The target was a DUF4258 domain-containing protein from an unclassified Candidatus Micrarchaeota archaeon, possibly represented here by a single domain. Its site combined a helical segment, neighbouring strands and several loops, and presented both acidic and hydrophobic side chains.

The target sequence was: MEYPFPKWLGKPVLFSRHASEEALNDNIPAAKILETLEEGVETKEKRRKGVLELVKGFKDEVLKVVVADRGDCWLVVTVIRFKR

The starting binder was a nanobody, numbered here sequentially rather than by an antibody convention: QVQLVESGGGLVQAGGSLRLSCAASGRIPSNYYMGWFRQAPGKEREFVAVVSWSGGSTDYAHSVKGRFTISRDNAKNTVYLQMNSLKPEDTAVYYCAVVRKLRNRLYAAYWGQGTQVTVSS

All structures and effects described below came from computation, and none was measured experimentally.

In the starting model, the binder's CDR1 lay against target Glu38 and Glu39. Arg27 formed a salt bridge with Glu39, Pro29 rested on Glu38, and Asn31 and Tyr32 hydrogen-bonded to it. From CDR3, Arg100 bonded to the target backbone at Leu37, Glu38 and Gly40, Arg103 paired with target Glu42, and Leu102, Tyr107 and Ala109 shared a patch formed by target Trp8, Leu9, Leu52 and Trp74. Each step mutated the best design so far, termed the parent sequence.

In the first step, Tyr33→Ser + Trp53→Ile + Ala108→Pro was a likely improvement. Binder positions 33 (CDR1) and 53 (CDR2) had no stable contact with the target before or after, and position 108 (CDR3) only grazed target Leu9 and Gly10 as either residue. The contacts therefore did not explain the gain, and no single mutation could be credited. All three entered the parent sequence.

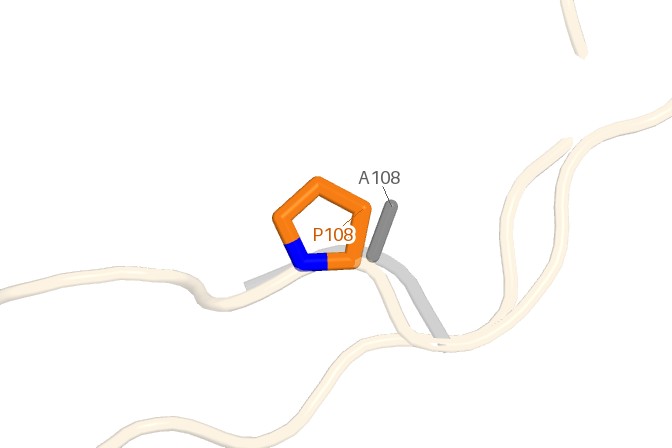
Ala108→Pro, with the old side chain in gray and the new in orange; target residues, blue in these close-ups, were too distant to be drawn here. Each close-up shows one of several predicted models, with close polar atoms joined by dashes; the text counts only contacts that most of the models share.

Asn31→Tyr + Tyr32→Asp + Pro108→Ser was predicted to underperform the parent sequence by a wide margin, and the variant could not be placed on the target with confidence. Asn31 had bonded to the backbone of target Glu38, while Tyr32 had contacted that residue and Leu9. An aspartate beside Glu38 plausibly introduced repulsion, although the three effects could not be separated.

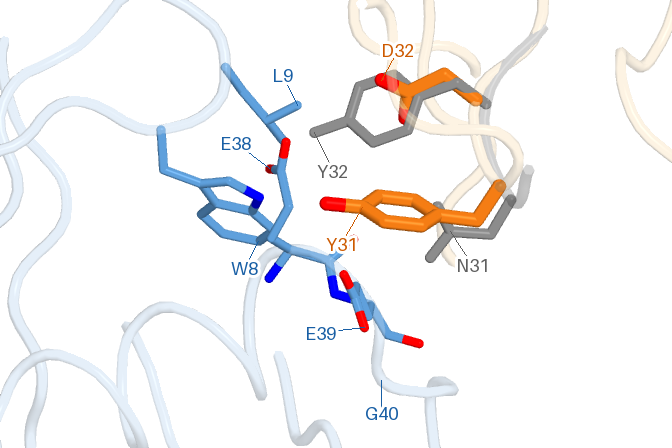
Tyr32→Asp and Asn31→Tyr laid onto the earlier pose, near target Trp8, Leu9, Glu38, Glu39 and Gly40.

In the Lys101→Arg variant, modelled recognition of the target was essentially intact. Neither side chain at this CDR3 position engaged the target consistently, and the exchange preserved the positive charge. With no clear gain, Lys101 was retained.

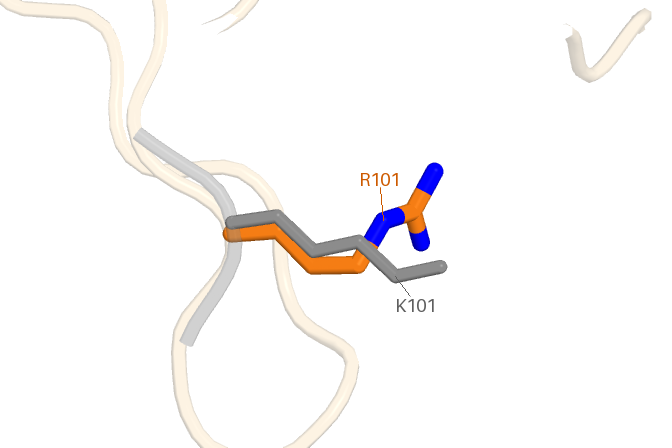
Lys101→Arg, with no target residue close enough to be drawn.

The computed affinity of the Asn31→Arg variant came out ahead. Where asparagine had bonded to the backbone of target Glu38, arginine bonded to that of Glu39 and Gly40 and lay against both residues and Val41. Binder Arg100 lost its bond to the Glu38 backbone, but the longer reach of Arg31, and perhaps its positive charge on an acidic surface, appeared to compensate. The mutation was carried forward.

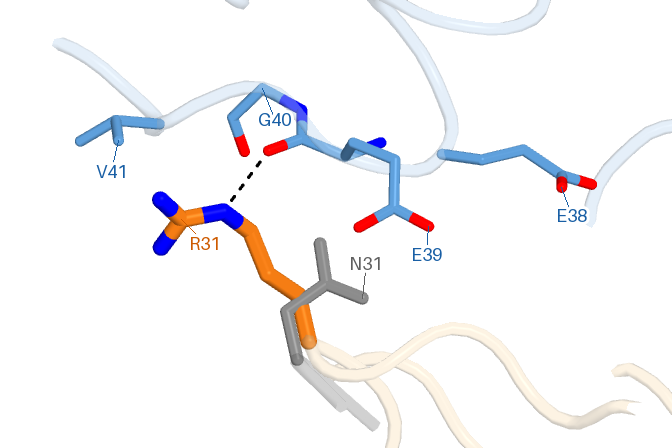
Asn31→Arg beside target Glu38, Glu39, Gly40 and Val41.

When Tyr32→Gln was applied, binding was expected to weaken. In the parent sequence, this CDR1 tyrosine hydrogen-bonded to target Trp8 and packed against Leu9 and Glu38. Glutamine lost the bond and merely brushed the other two residues, suggesting that a flexible polar side chain could not replace the broad face of the ring.

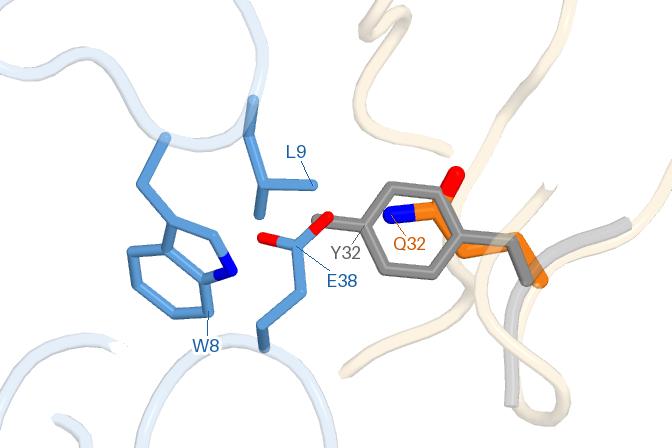
Tyr32→Gln beside target Trp8, Leu9 and Glu38.

Leu102→Tyr was likely a major setback. The CDR3 leucine had fitted among target Trp8, Glu42 and Leu52. Tyrosine kept the latter two, reached Leu54 and bonded to the Glu53 backbone, but it left Trp8, and the adjacent binder Arg103 lost its contacts with Val51 and Leu52. The larger ring apparently disturbed the seating of the loop, at a cost that a new hydrogen bond did not repay.

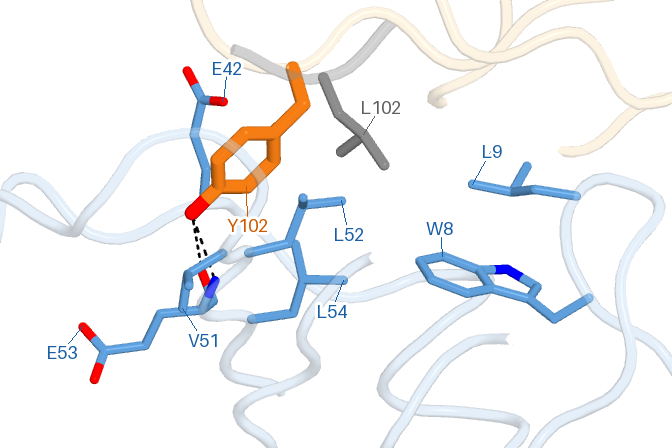
Leu102→Tyr among target Trp8, Glu42, Leu52, Glu53 and Leu54.

Arg103→Pro fell far below the parent sequence in the predictions. Arginine had held target Glu42 through both a salt bridge and a main-chain hydrogen bond, while also bonding to the Val51 backbone and lying against Leu52. Proline, which has no amide hydrogen to donate, retained only packing against Glu42. The losses spread to binder Leu102, which left Trp8, and Arg31, which no longer rested on Gly40.

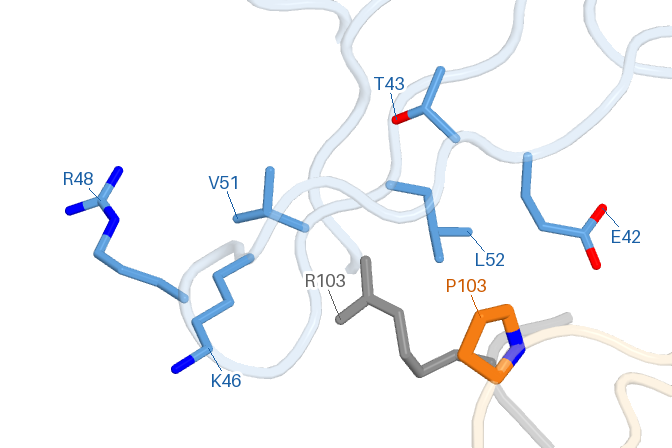
Arg103→Pro near target Glu42, Thr43, Val51 and Leu52.

In the Tyr32→Glu variant, predicted recognition was much poorer, and no reliable binding geometry emerged. The ring that had contacted target Trp8, Leu9 and Glu38 gave way to a carboxylate. Since the similarly sized but neutral glutamine had been less damaging, repulsion from Glu38 probably compounded the loss of packing.

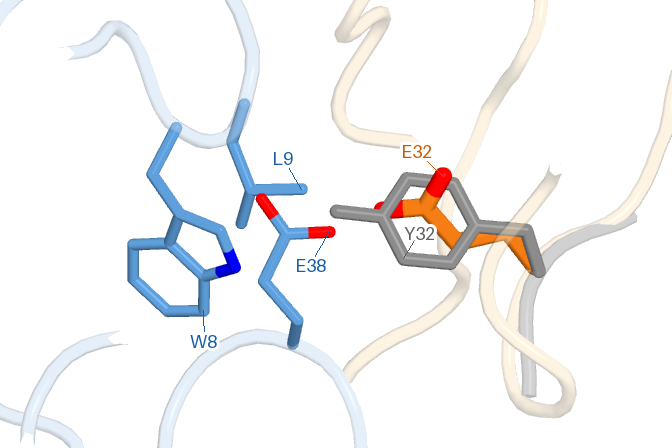
Tyr32→Glu beside target Trp8, Leu9 and Glu38.

The modelled affinity of Arg31→Glu + Tyr32→Asp + Arg100→Tyr came out far behind, with no dependable pose. The two binder arginines had together donated hydrogen bonds to the target backbone at Leu37, Glu39 and Gly40. Removing them and the Tyr32 ring while adding two acids probably set negative charge against an already acidic segment, though the share of each mutation was unknown.

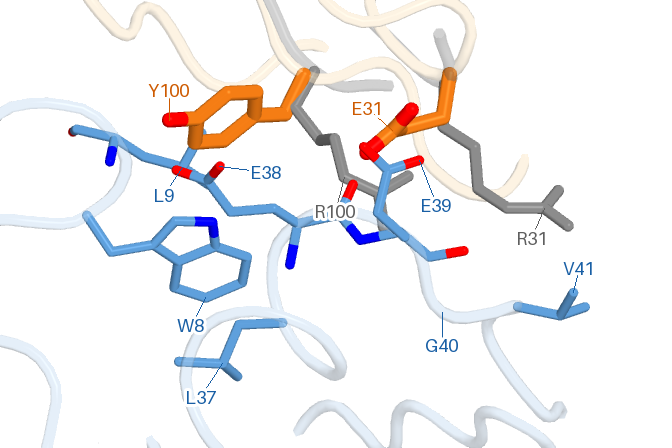
Arg100→Tyr and Arg31→Glu laid onto the earlier pose, near target Leu9 and the Leu37 to Val41 segment.

With Tyr32→His + Arg105→Tyr + Ala109→Gly, binding was expected to weaken sharply, and the position of the nanobody became uncertain. The set shrank the ring at position 32, removed a salt bridge between binder Arg105 and target Asp69, and deleted the methyl group with which Ala109 met Leu9. Any of these losses could have contributed.

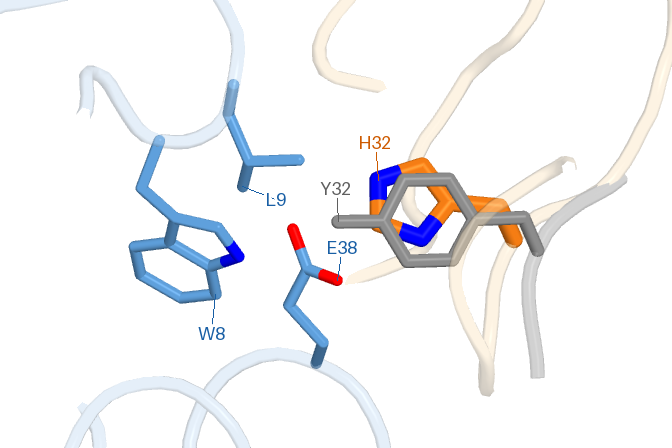
Tyr32→His laid onto the earlier pose, beside target Trp8, Leu9 and Glu38.

Ser30→Arg + Tyr107→Met + Ala109→Phe was likely a severe setback, and it yielded no trustworthy complex. In the parent sequence, Ser30 bonded to target Glu39, Tyr107 spanned Leu9, Leu52 and Trp74, and Ala109 sat against Leu9. Methionine may have covered this hydrophobic patch less well, or phenylalanine may have crowded it, but neither was tested apart from the change at position 30.

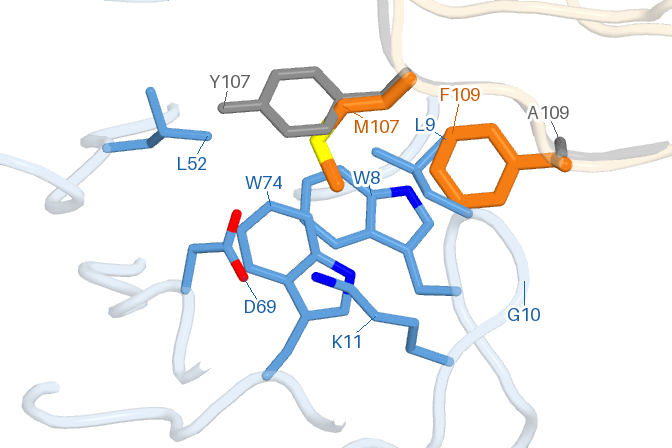
Tyr107→Met and Ala109→Phe laid onto the earlier pose, near target Leu9, Gly10, Leu52 and Trp74.

Pro29→Leu was computed to underperform the parent sequence badly, leaving the binding mode unresolved. The proline had only packed against target Glu38, which seemed too little to explain so large an effect. Its constrained backbone may have helped to shape CDR1 and position the neighbouring Arg31 and Tyr32.

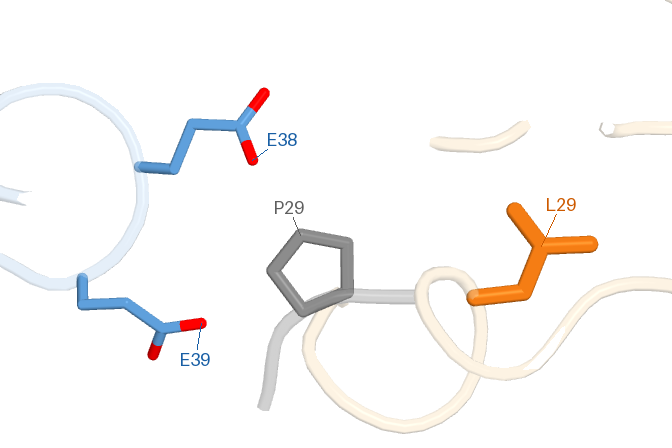
Pro29→Leu laid onto the earlier pose, beside target Glu38 and Glu39.

In the Arg100→Lys + Leu102→Ile + Arg103→Ser variant, modelled recognition was far poorer. Lysine touched target Trp8 and Leu9 and bonded to the Glu38 backbone, but lost arginine's bonds to Leu37 and Gly40. Isoleucine kept Trp8 and Leu52 but not Glu42. Serine still hydrogen-bonded to Glu42, yet lacked the salt bridge and the reach to Val51 and Leu52. Elsewhere, binder Tyr107 gained a bond to Asp69 and Arg31 lost its packing on Gly40. Together, the replacements seemed to leave CDR3 less extensively anchored.

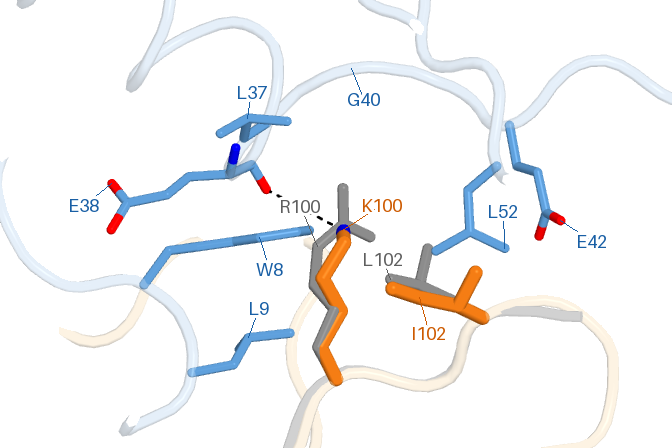
Arg100→Lys and Leu102→Ile among target Trp8, Leu9, Leu37, Glu38, Gly40, Glu42 and Leu52.

The predicted affinity of Leu102→Asn came out well behind, and the variant had no convincing pose. Asparagine resembles leucine in size, but its polar amide is poorly suited to contact with target Trp8 and Leu52. Taken with the tyrosine result, this suggested that the position needed both hydrophobicity and a compact shape.

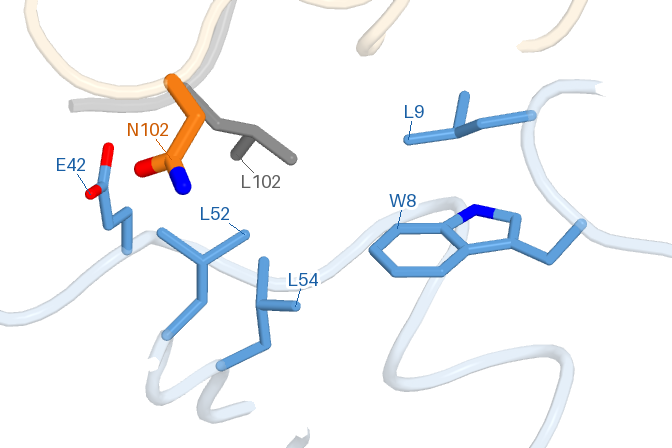
Leu102→Asn laid onto the earlier pose, among target Trp8, Leu9, Glu42, Leu52 and Leu54.

When Tyr32→Arg + Arg100→Lys + Pro108→Ala was applied, binding was expected to weaken greatly, and no pose could be assigned with confidence. The variant gave up the ring against target Leu9 and Glu38 and the guanidinium group that bridged the Leu37 and Gly40 backbone, besides reverting position 108. Added positive charge near Glu38 was apparently not enough to offset these combined changes.

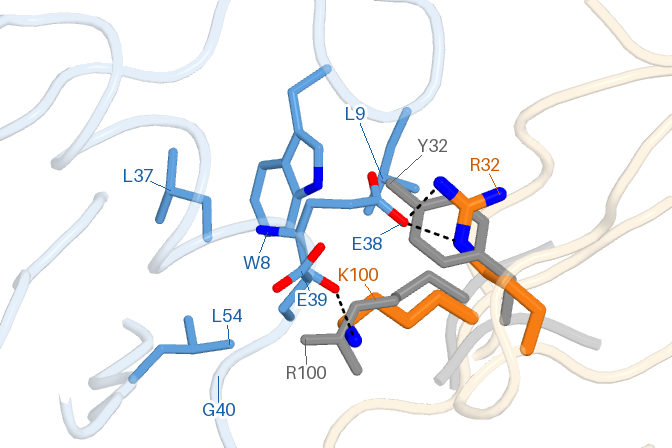
Arg100→Lys and Tyr32→Arg near target Trp8, Leu9 and the Leu37 to Gly40 segment.

Pro108→Lys was likely a setback. Both residues made only marginal contact with target Leu9 and Gly10, but binder Arg100 lost its packing against Leu9 while regaining a bond to the Glu38 backbone. The effect thus seemed indirect, perhaps because proline had restrained CDR3 in a favourable conformation.

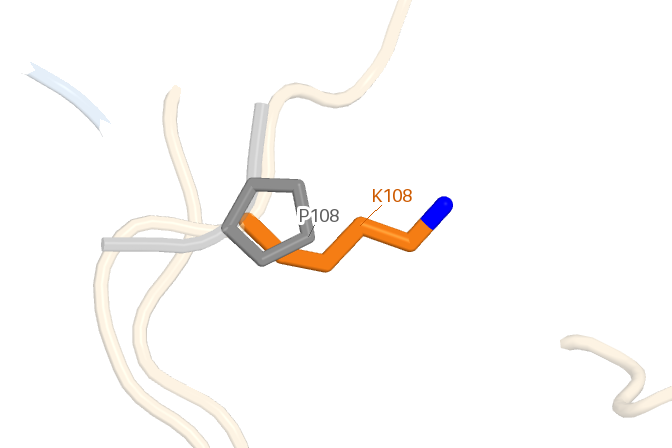
Pro108→Lys, with no target residue near enough to be drawn.

Arg103→Tyr was predicted to outperform the parent sequence. Tyrosine gave up the salt bridge to target Glu42 and the bond to Val51, but kept the main-chain bond to Glu42. It packed against Glu42, Thr43, Arg47 and Leu52, and hydrogen-bonded to Thr43 and to the backbone of both Thr43 and Glu53. Binder Arg100 regained its bond to Glu38, whereas Leu102 lost contact with Glu42 and Leu52, and Arg31 its packing on Gly40. The broader fit of the ring evidently outweighed the lost charge pair, and the mutation was kept.

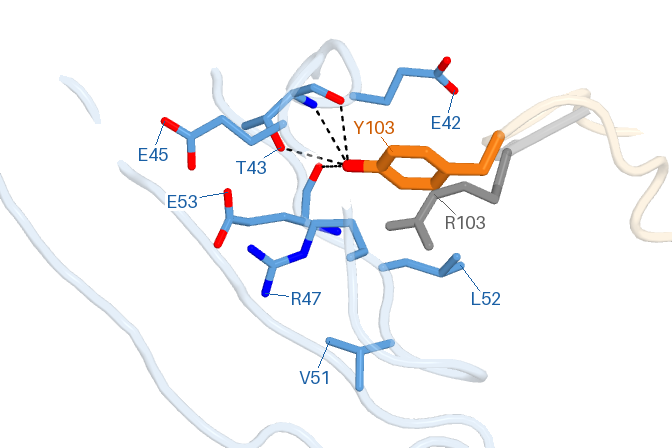
Arg103→Tyr among target Glu42, Thr43, Arg47, Val51, Leu52 and Glu53.

The best design overall therefore carried Asn31→Arg + Tyr33→Ser + Trp53→Ile + Arg103→Tyr + Ala108→Pro. It was predicted to bind far better than the starting nanobody, with a confidently modelled interface.

Its sequence was: QVQLVESGGGLVQAGGSLRLSCAASGRIPSRYSMGWFRQAPGKEREFVAVVSISGGSTDYAHSVKGRFTISRDNAKNTVYLQMNSLKPEDTAVYYCAVVRKLYNRLYPAYWGQGTQVTVSS

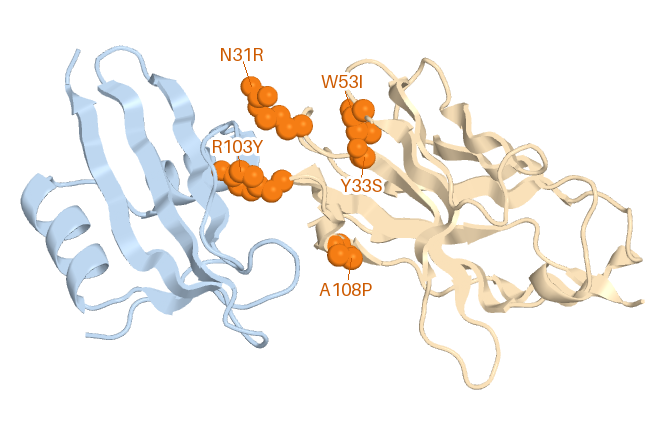
The final complex, with the target in pale blue, the binder in pale orange and the side chains that differ from the start as orange spheres.

Along the target's Leu37 to Gly40 segment, the predictions favoured long, positively charged hydrogen-bond donors. Arg31 bonded to the Glu39 backbone, Arg100 to that of Leu37, Glu38 and Gly40, and Arg27 paired with Glu39, although only position 31 was varied alone. Around target Trp8, Leu9, Leu52, Leu54 and Trp74, they favoured well-fitted hydrophobic surface: tyrosine at binder position 32, a compact leucine at 102 and, on less direct evidence, Tyr107 and Ala109. At position 103, an aromatic ring able to hydrogen-bond, with its main chain free to engage target Glu42, was preferred to a salt bridge. Prolines at 29 and 108 appeared worth keeping for loop shape. The predictions disfavoured acidic residues facing Glu38 and Glu39, loss of the Tyr32 ring, bulky or polar replacements for Leu102, and proline at position 103.